The target is the C-terminal domain of TonB from Campylobacter coli.

Target sequence: EFLKEIKSAIDEALIYPRQARKMRMSGEVLVEFTWTKEKKLENLKILKPSKYDFLNKSALETIRIASKKFPQYEKTFHIKIPLVYKLS

Starting binder sequence: NEIIIMKKAKTEKEAEKVKEEVEKEIEELLKKYPNYERESGHLFELQEGDKKIYVYIGSIVPKNN

Co-folded model of the target and the binder:
């Protein structure tokens, strides 16, 4: 289904940057974007940043990369999603 | 071969319940498939017009990926 494909695209694009992991940066970045029925990524922004600018920038880039694989849908959606960077 | 469990909710309180249900089902699947590991779950908040819905998606994947 539509959401499963979005999750898959985000997970595939979500690479915990080696530099961030090596420096033990962790946190959560709440991002918001619009996916239009015309297959356009619009209004991508951070609603709640982590304390690390590197993670914040990585979250935005993850969404941009993932959006290239987002499926077309008949409706425009406004989506909010937390991207979690957890040391493990 | 990713295995996905997804549940929808209309309220924030219900979303917490469905998150717990998905996580419990994932735990059961991991007992059945010990060569799989869990990925982080994602809670989506979607707005369609004036109506909000919440979707929790959890998954497990083979460890060798």
């Amino acid at each position: 289904e539509f959401l499963k494909e979005i999750k898959s695209a985000i997970d595939e694009a979500l690479i915990y940057p080696r530099q961030a992991r090596k420096m033990r940066m962790s946190g959560e970045v709440l991002v918001e974007f619009t996916w239009t029925k015309e297959k356009k990524l619009e209004n991508l922004k951070i609603l709640k940043p982590s304390k690390y600018d590197f993670l914040n920038k990585s979250a935005l880039e993850t969404i941009r990369i993932a959006s290239k694989k987002f499926p077309q849908y008949e409706k425009t959606f406004h989506i909010k999603i937390p991207l979690v960077y957890k040391l493990s | 071969n990713e295995i996905i469990i997804m549940k929808k909710a209309k309220t924030e309180k219900e979303a917490e319940k469905v998150k717990e249900e998905v996580e419990k089902e994932i735990e059961e699947l991991l007992k059945k498939y010990p060569n799989y590991e869990r990925e982080s779950g994602h809670l989506f908040e979607l707005q369609e017009g004036d109506k909000k819905i919440y979707v929790y998606i959890g998954s497990i994947v083979p460890k060798n990926n």

All structures and binding effects described here come from computation rather than measurement.

## Variant 1

The binder receives M6D, E48T and I57W in strands 1, 3 and 4. Its parent, the starting design, has no reliable placement on the target, so the old residues have no assignable contacts. The variant's predicted affinity comes out behind the parent's. It too lacks a dependable pose, leaving the loss unexplained.

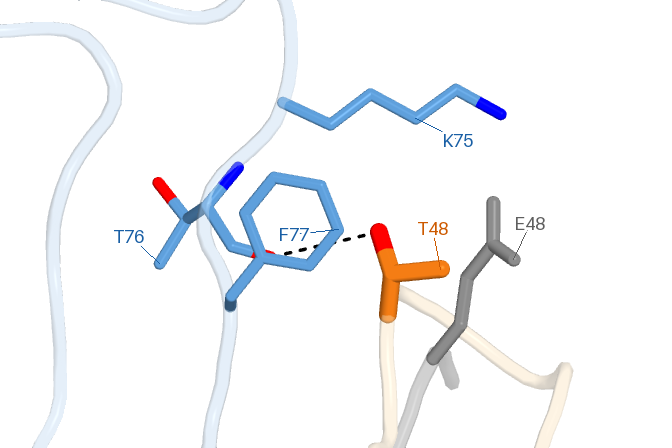
E48T near target K75, T76 and F77, with the old side chain gray, the new one orange and target residues blue. Each close-up shows one of several predicted models, with close polar atoms joined by dashes; some don't hold up in repeat predictions, and the text doesn't count them.

## Variant 2

S40Q lengthens a binder loop residue, and E48H removes a negative charge from strand 3. Predicted affinity for the target worsens. With docking still uncertain, no contact accounts for this.

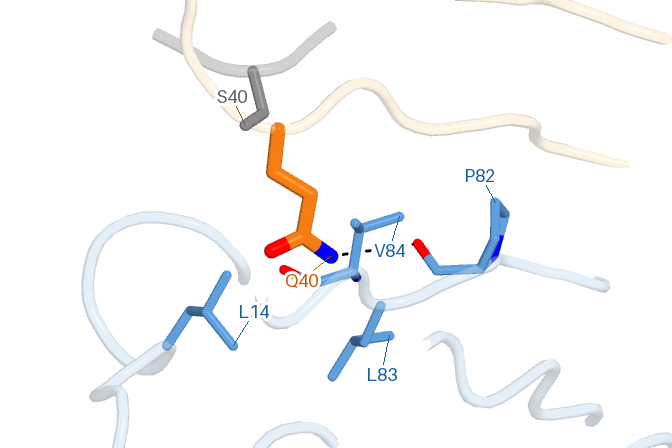
S40Q with target L14, P82, L83 and V84.

## Variant 3

The binder loop change N35G joins H42Q and Q47E in strand 3, giving a worse predicted binder. Glycine may loosen the loop, but no settled interface supports a specific explanation.

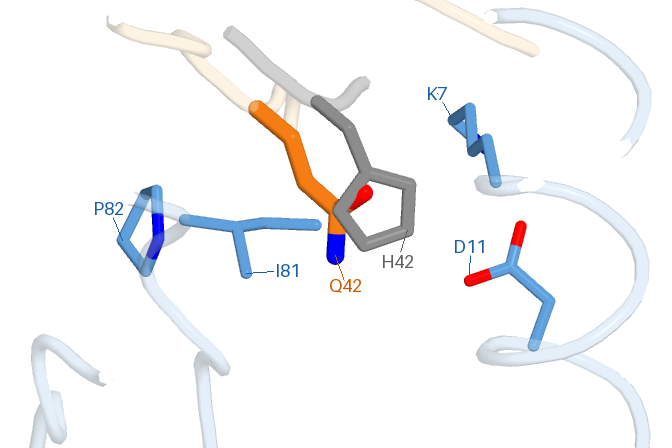
H42Q with target K7, D11, I81 and P82.

## Variant 4

K8S in binder strand 1 accompanies Q47T and E48H in strand 3. Modelled affinity declines from the parent's, and the binding mode stays unresolved.

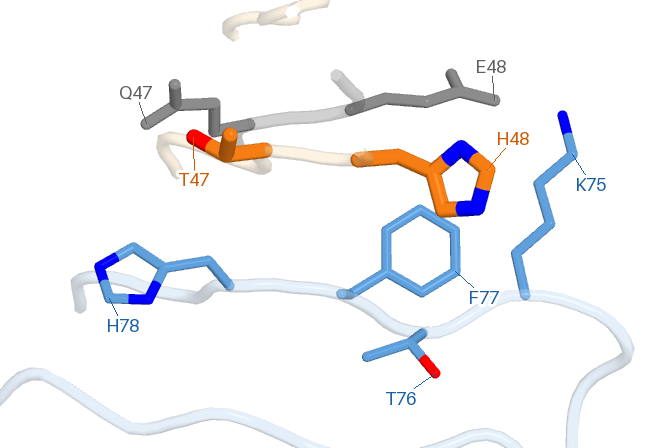
Q47T and E48H with target K75, T76, F77 and H78.

## Variant 5

E45Q and L46Q place neutral amides in binder strand 3, while V55Y enlarges a strand 4 side chain. Computed affinity turns out lower. Losing a hydrophobic leucine could contribute, although the pose is too uncertain to tell.

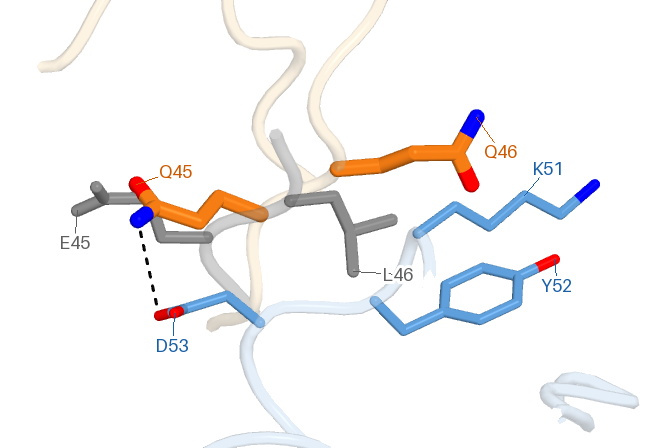
E45Q and L46Q near target K51, Y52 and D53, with the parent overlaid on the variant's pose.

## Variant 6

E2H alters a binder loop, and E45W and I57W put tryptophans in strands 3 and 4. Predicted binding worsens. The added aromatic surface produces no well-defined interface.

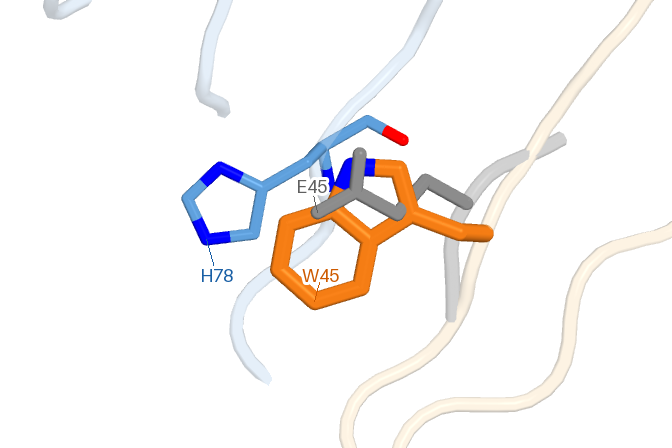
E45W near target H78, with the parent overlaid on the variant's pose.

## Variant 7

I4D, F44Y and L46T make three hydrophobic positions in the binder's strands more polar. Against the parent, predicted affinity falls behind. Less nonpolar surface may be available for burial, but no trustworthy contacts confirm this.

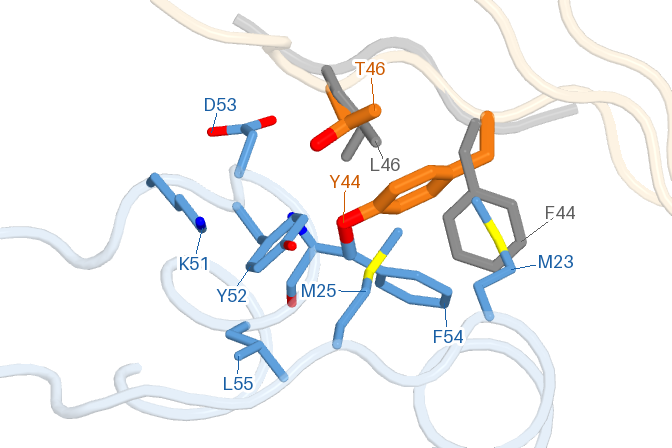
F44Y and L46T near target M23, M25, Y52 and F54, with the parent overlaid on the variant's pose.

## Variant 8

M6W adds bulk to binder strand 1, and I57E adds charge to strand 4. Expected affinity drops, again without a clear pose to interpret.

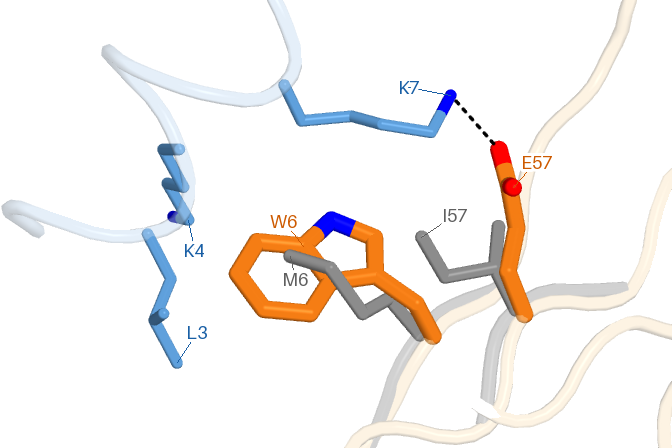
I57E and M6W near target L3, K4 and K7, with the parent overlaid on the variant's pose.

## Variant 9

H42E, L46I and E48D all fall in binder strand 3. The result is a weaker predicted binder whose placement remains ambiguous, so the starting design is still the parent.

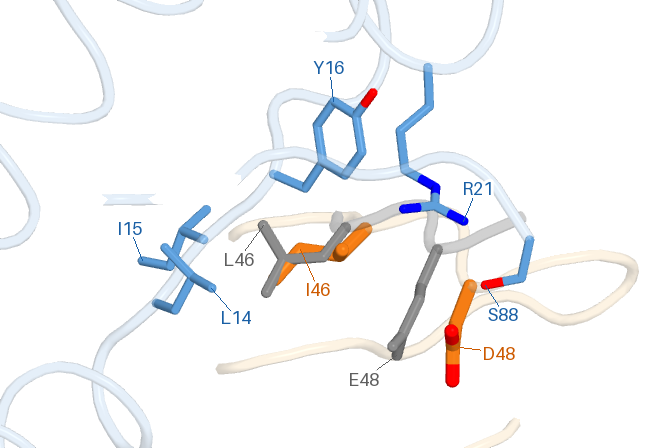
L46I and E48D near target L14, I15, Y16 and R21, with the parent overlaid on the variant's pose.

## Variant 10

E39L replaces an acid with a hydrophobic residue in binder strand 2, alongside S40Q in the adjoining loop. Predicted affinity improves on the parent's, and both changes are carried forward.

A well-defined pose now appears. Binder Q40 rests against target V84 and hydrogen bonds to its backbone, while binder L39 only grazes target K7 and D11. Removing a negative charge near target D11 plausibly relieves repulsion. S40Q lost when paired with E48H, which suggests a role for E39L, but neither change is tested alone.

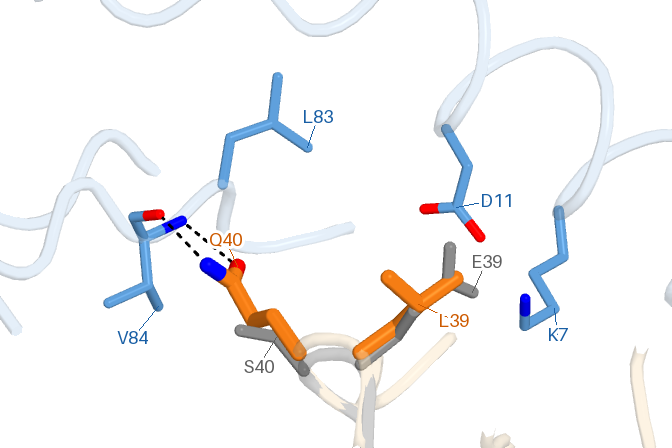
S40Q and E39L with target K7, D11, L83 and V84.

## Variant 11

The changes are Q47T and E48H in strand 3 and S59N in strand 4. In the parent, binder Q47 pairs backbone to backbone with target H78. Binder E48 lies against target K75 and F77, forming a salt bridge with the lysine, and binder S59 hydrogen bonds to target K7. Computed affinity turns out higher, and the variant becomes the parent.

Binder T47 keeps the backbone pairing, and threonine generally suits strands. Binder H48 retains the packing but trades the salt bridge for a hydrogen bond to the backbone of target T76, while binder N59 bonds to both target K7 and D11. Elsewhere, binder L39 settles against target D11, and target K7 gains hydrogen bonds with binder H42 and the Q40 backbone but loses its salt bridge to binder E2.

This richer polar network may explain the gain. Q47T and E48H lost in variant 4, so their value may depend on the parent or the accompanying change.

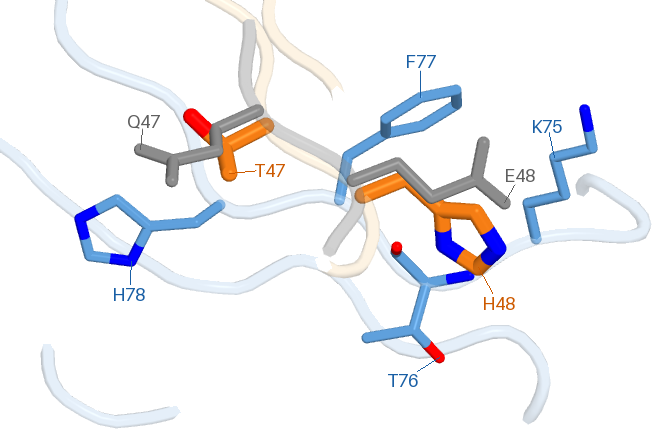
E48H and Q47T with target K75, T76, F77 and H78.

## Variant 12

L43K, L46I and I57L alter three aliphatic residues. Binder L43 brushes target K80, I81 and P82, binder L46 nestles against target L3, F77 and I79, and binder I57 meets target L3 and K7. Predicted binding worsens sharply.

The defined pose disappears. A lysine near target K80 could be repelled, and exchanging leucine and isoleucine shifts side-chain branching, which could spoil a close fit. These effects cannot be separated here.

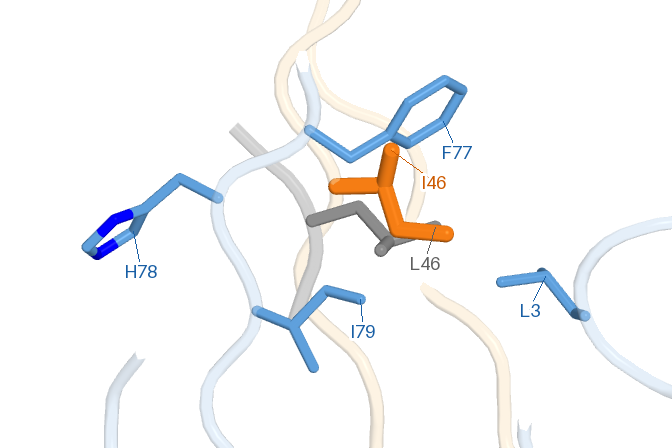
L46I with target L3, F77, H78 and I79.

## Variant 13

This variant combines I4V, K8S and R38P. Binder I4 leans on target K4, whereas binder K8 and R38 make no lasting target contact. Modelled affinity comes out behind the parent's.

Binder V4 still touches target K4, but binder L46 loses target F77, and binder N59 loses its bond to target D11. Binder E2 no longer sits close to that like-charged aspartate, apparently too small a relief to compensate. Proline may distort strand 2 and shift the interface indirectly.

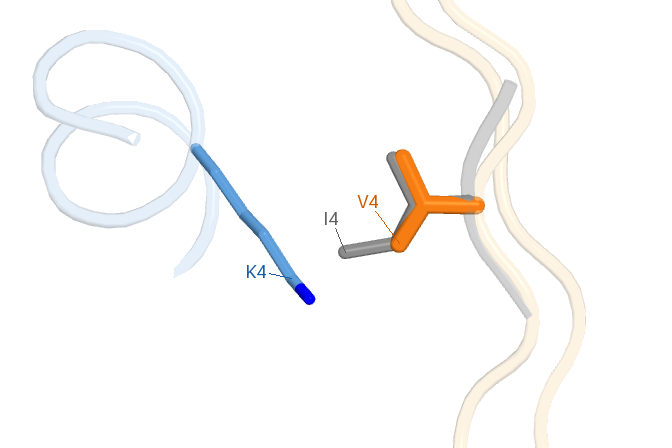
I4V with target K4.

## Variant 14

V18I in the binder helix and N35G in a loop, both without persistent target contacts, accompany H42F. Binder H42 contacts target K7 and I81 and hydrogen bonds to the lysine. Predicted affinity probably worsens, and the parent is retained.

Binder F42 gives up the hydrogen bond but spreads across target K7, I10, I81 and L83. The contacts do not clearly explain the result, and the other two changes might disturb the binder's fold.

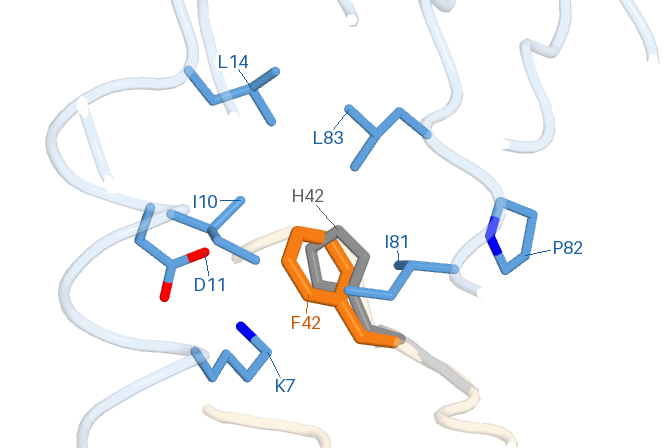
H42F with target K7, I10, I81 and L83.

## Variant 15

H42F returns, now with M6K and K52T. In the parent, binder H42 engages target K7 and I81, binder M6 lies against target K4, and binder K52 has no regular target partner. The combination gives a better predicted binder and is carried forward.

Binder F42 again covers target K7, I10, I81 and L83. Binder K6 only skims target E1, and binder T52 stays out of contact. Phenylalanine plausibly suits this largely nonpolar patch between the target's helix and strand. Since it makes the same contacts in variant 14, however, the companion changes probably decide the difference.

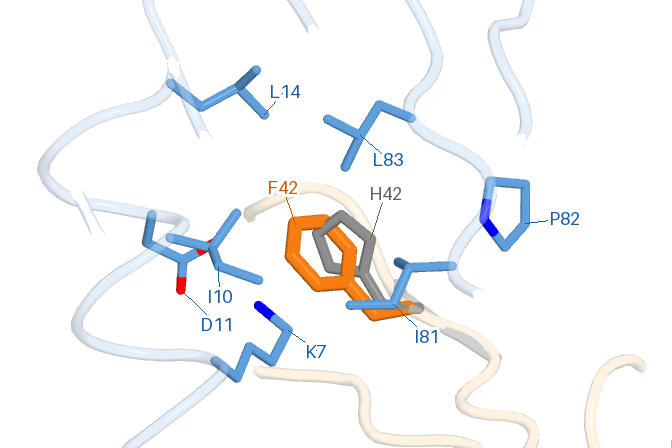
H42F among target K7, I10, L14, I81 and L83.

## Variant 16

The changes are F44L, E45Q and I57Q. Binder F44 sits among target L3, I6, K7 and I81, and binder I57 touches target L3 and K7. Binder E45 engages target K80 through backbone pairing, packing and a salt bridge. Expected affinity declines steeply from the parent's.

The binder can no longer be placed reliably. Shrinking the aromatic residue, neutralizing the acid and making a hydrophobic contact polar could each contribute.

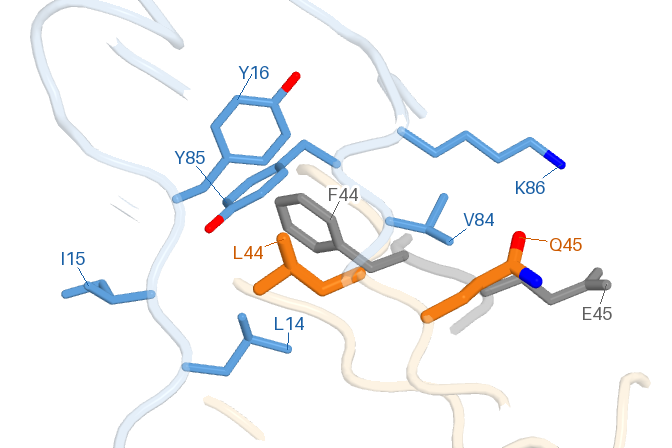
F44L and E45Q near target L14, Y16, V84 and Y85, with the parent overlaid on the variant's pose.

## Variant 17

I5V, E37K and G58A alter binder strands 1, 2 and 4 at positions without sustained target contact. Computed affinity turns out higher, and all three changes are kept.

Binder A58 lightly touches target K7, while binder V5 and K37 remain uninvolved. Contacts explain little here, though replacing a flexible glycine may steady the sheet.

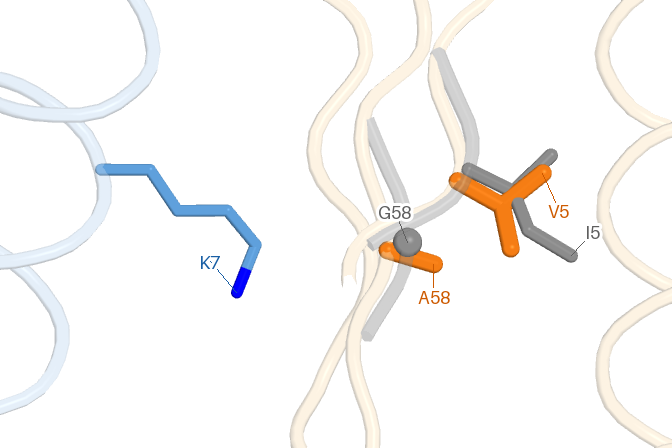
G58A and I5V with target K7.

## What the predictions favor

Variant 17 is the best design overall, with a confidently modelled interface and far better predicted binding than the start. It carries I5V, M6K, E37K, E39L, S40Q, H42F, Q47T, E48H, K52T, G58A and S59N.

Final binder sequence: NEIIVKKKAKTEKEAEKVKEEVEKEIEELLKKYPNYKRLQGFLFELTHGDKTIYVYIANIVPKNN

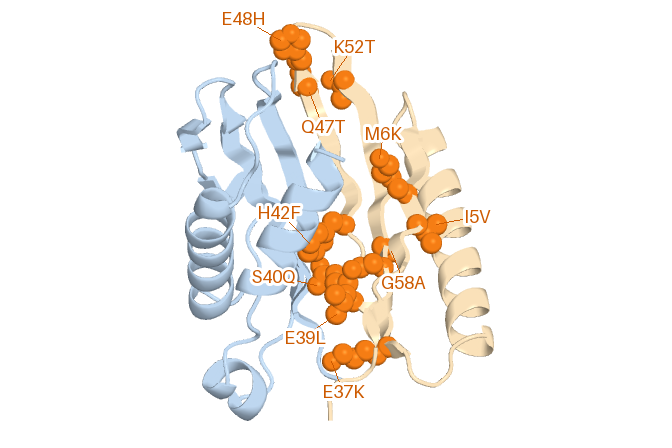
The final complex, with the target pale blue, the binder pale orange and side chains that differ from the start as orange spheres.

The predictions favor a binder strand that pairs with the target's own, joining the backbones of binder E45 and T47 to target K80 and H78. Hydrophobic side chains cover the adjacent surface: binder F42 on target I10, L14, I81 and L83, binder F44 on target L3, I6 and I81, and binder L46 on target L3, F77 and I79. Aliphatic binder residues V55 and I57 add packing against target L3, as binder I4 does against target K4.

Polar groups are favored around this core. An acid at binder position 45 meets target K80, binder Q40 and H48 bond to the backbone of target V84 and T76, and binder N59 bonds to target K7. An uncharged residue at binder position 39 appears preferable beside target D11.

Although every change is tested in combination, the predictions argue against a positive charge at binder position 43, proline at 38, a smaller side chain at 44, loss of the acid at 45, and polar or differently branched replacements at 46 and 57.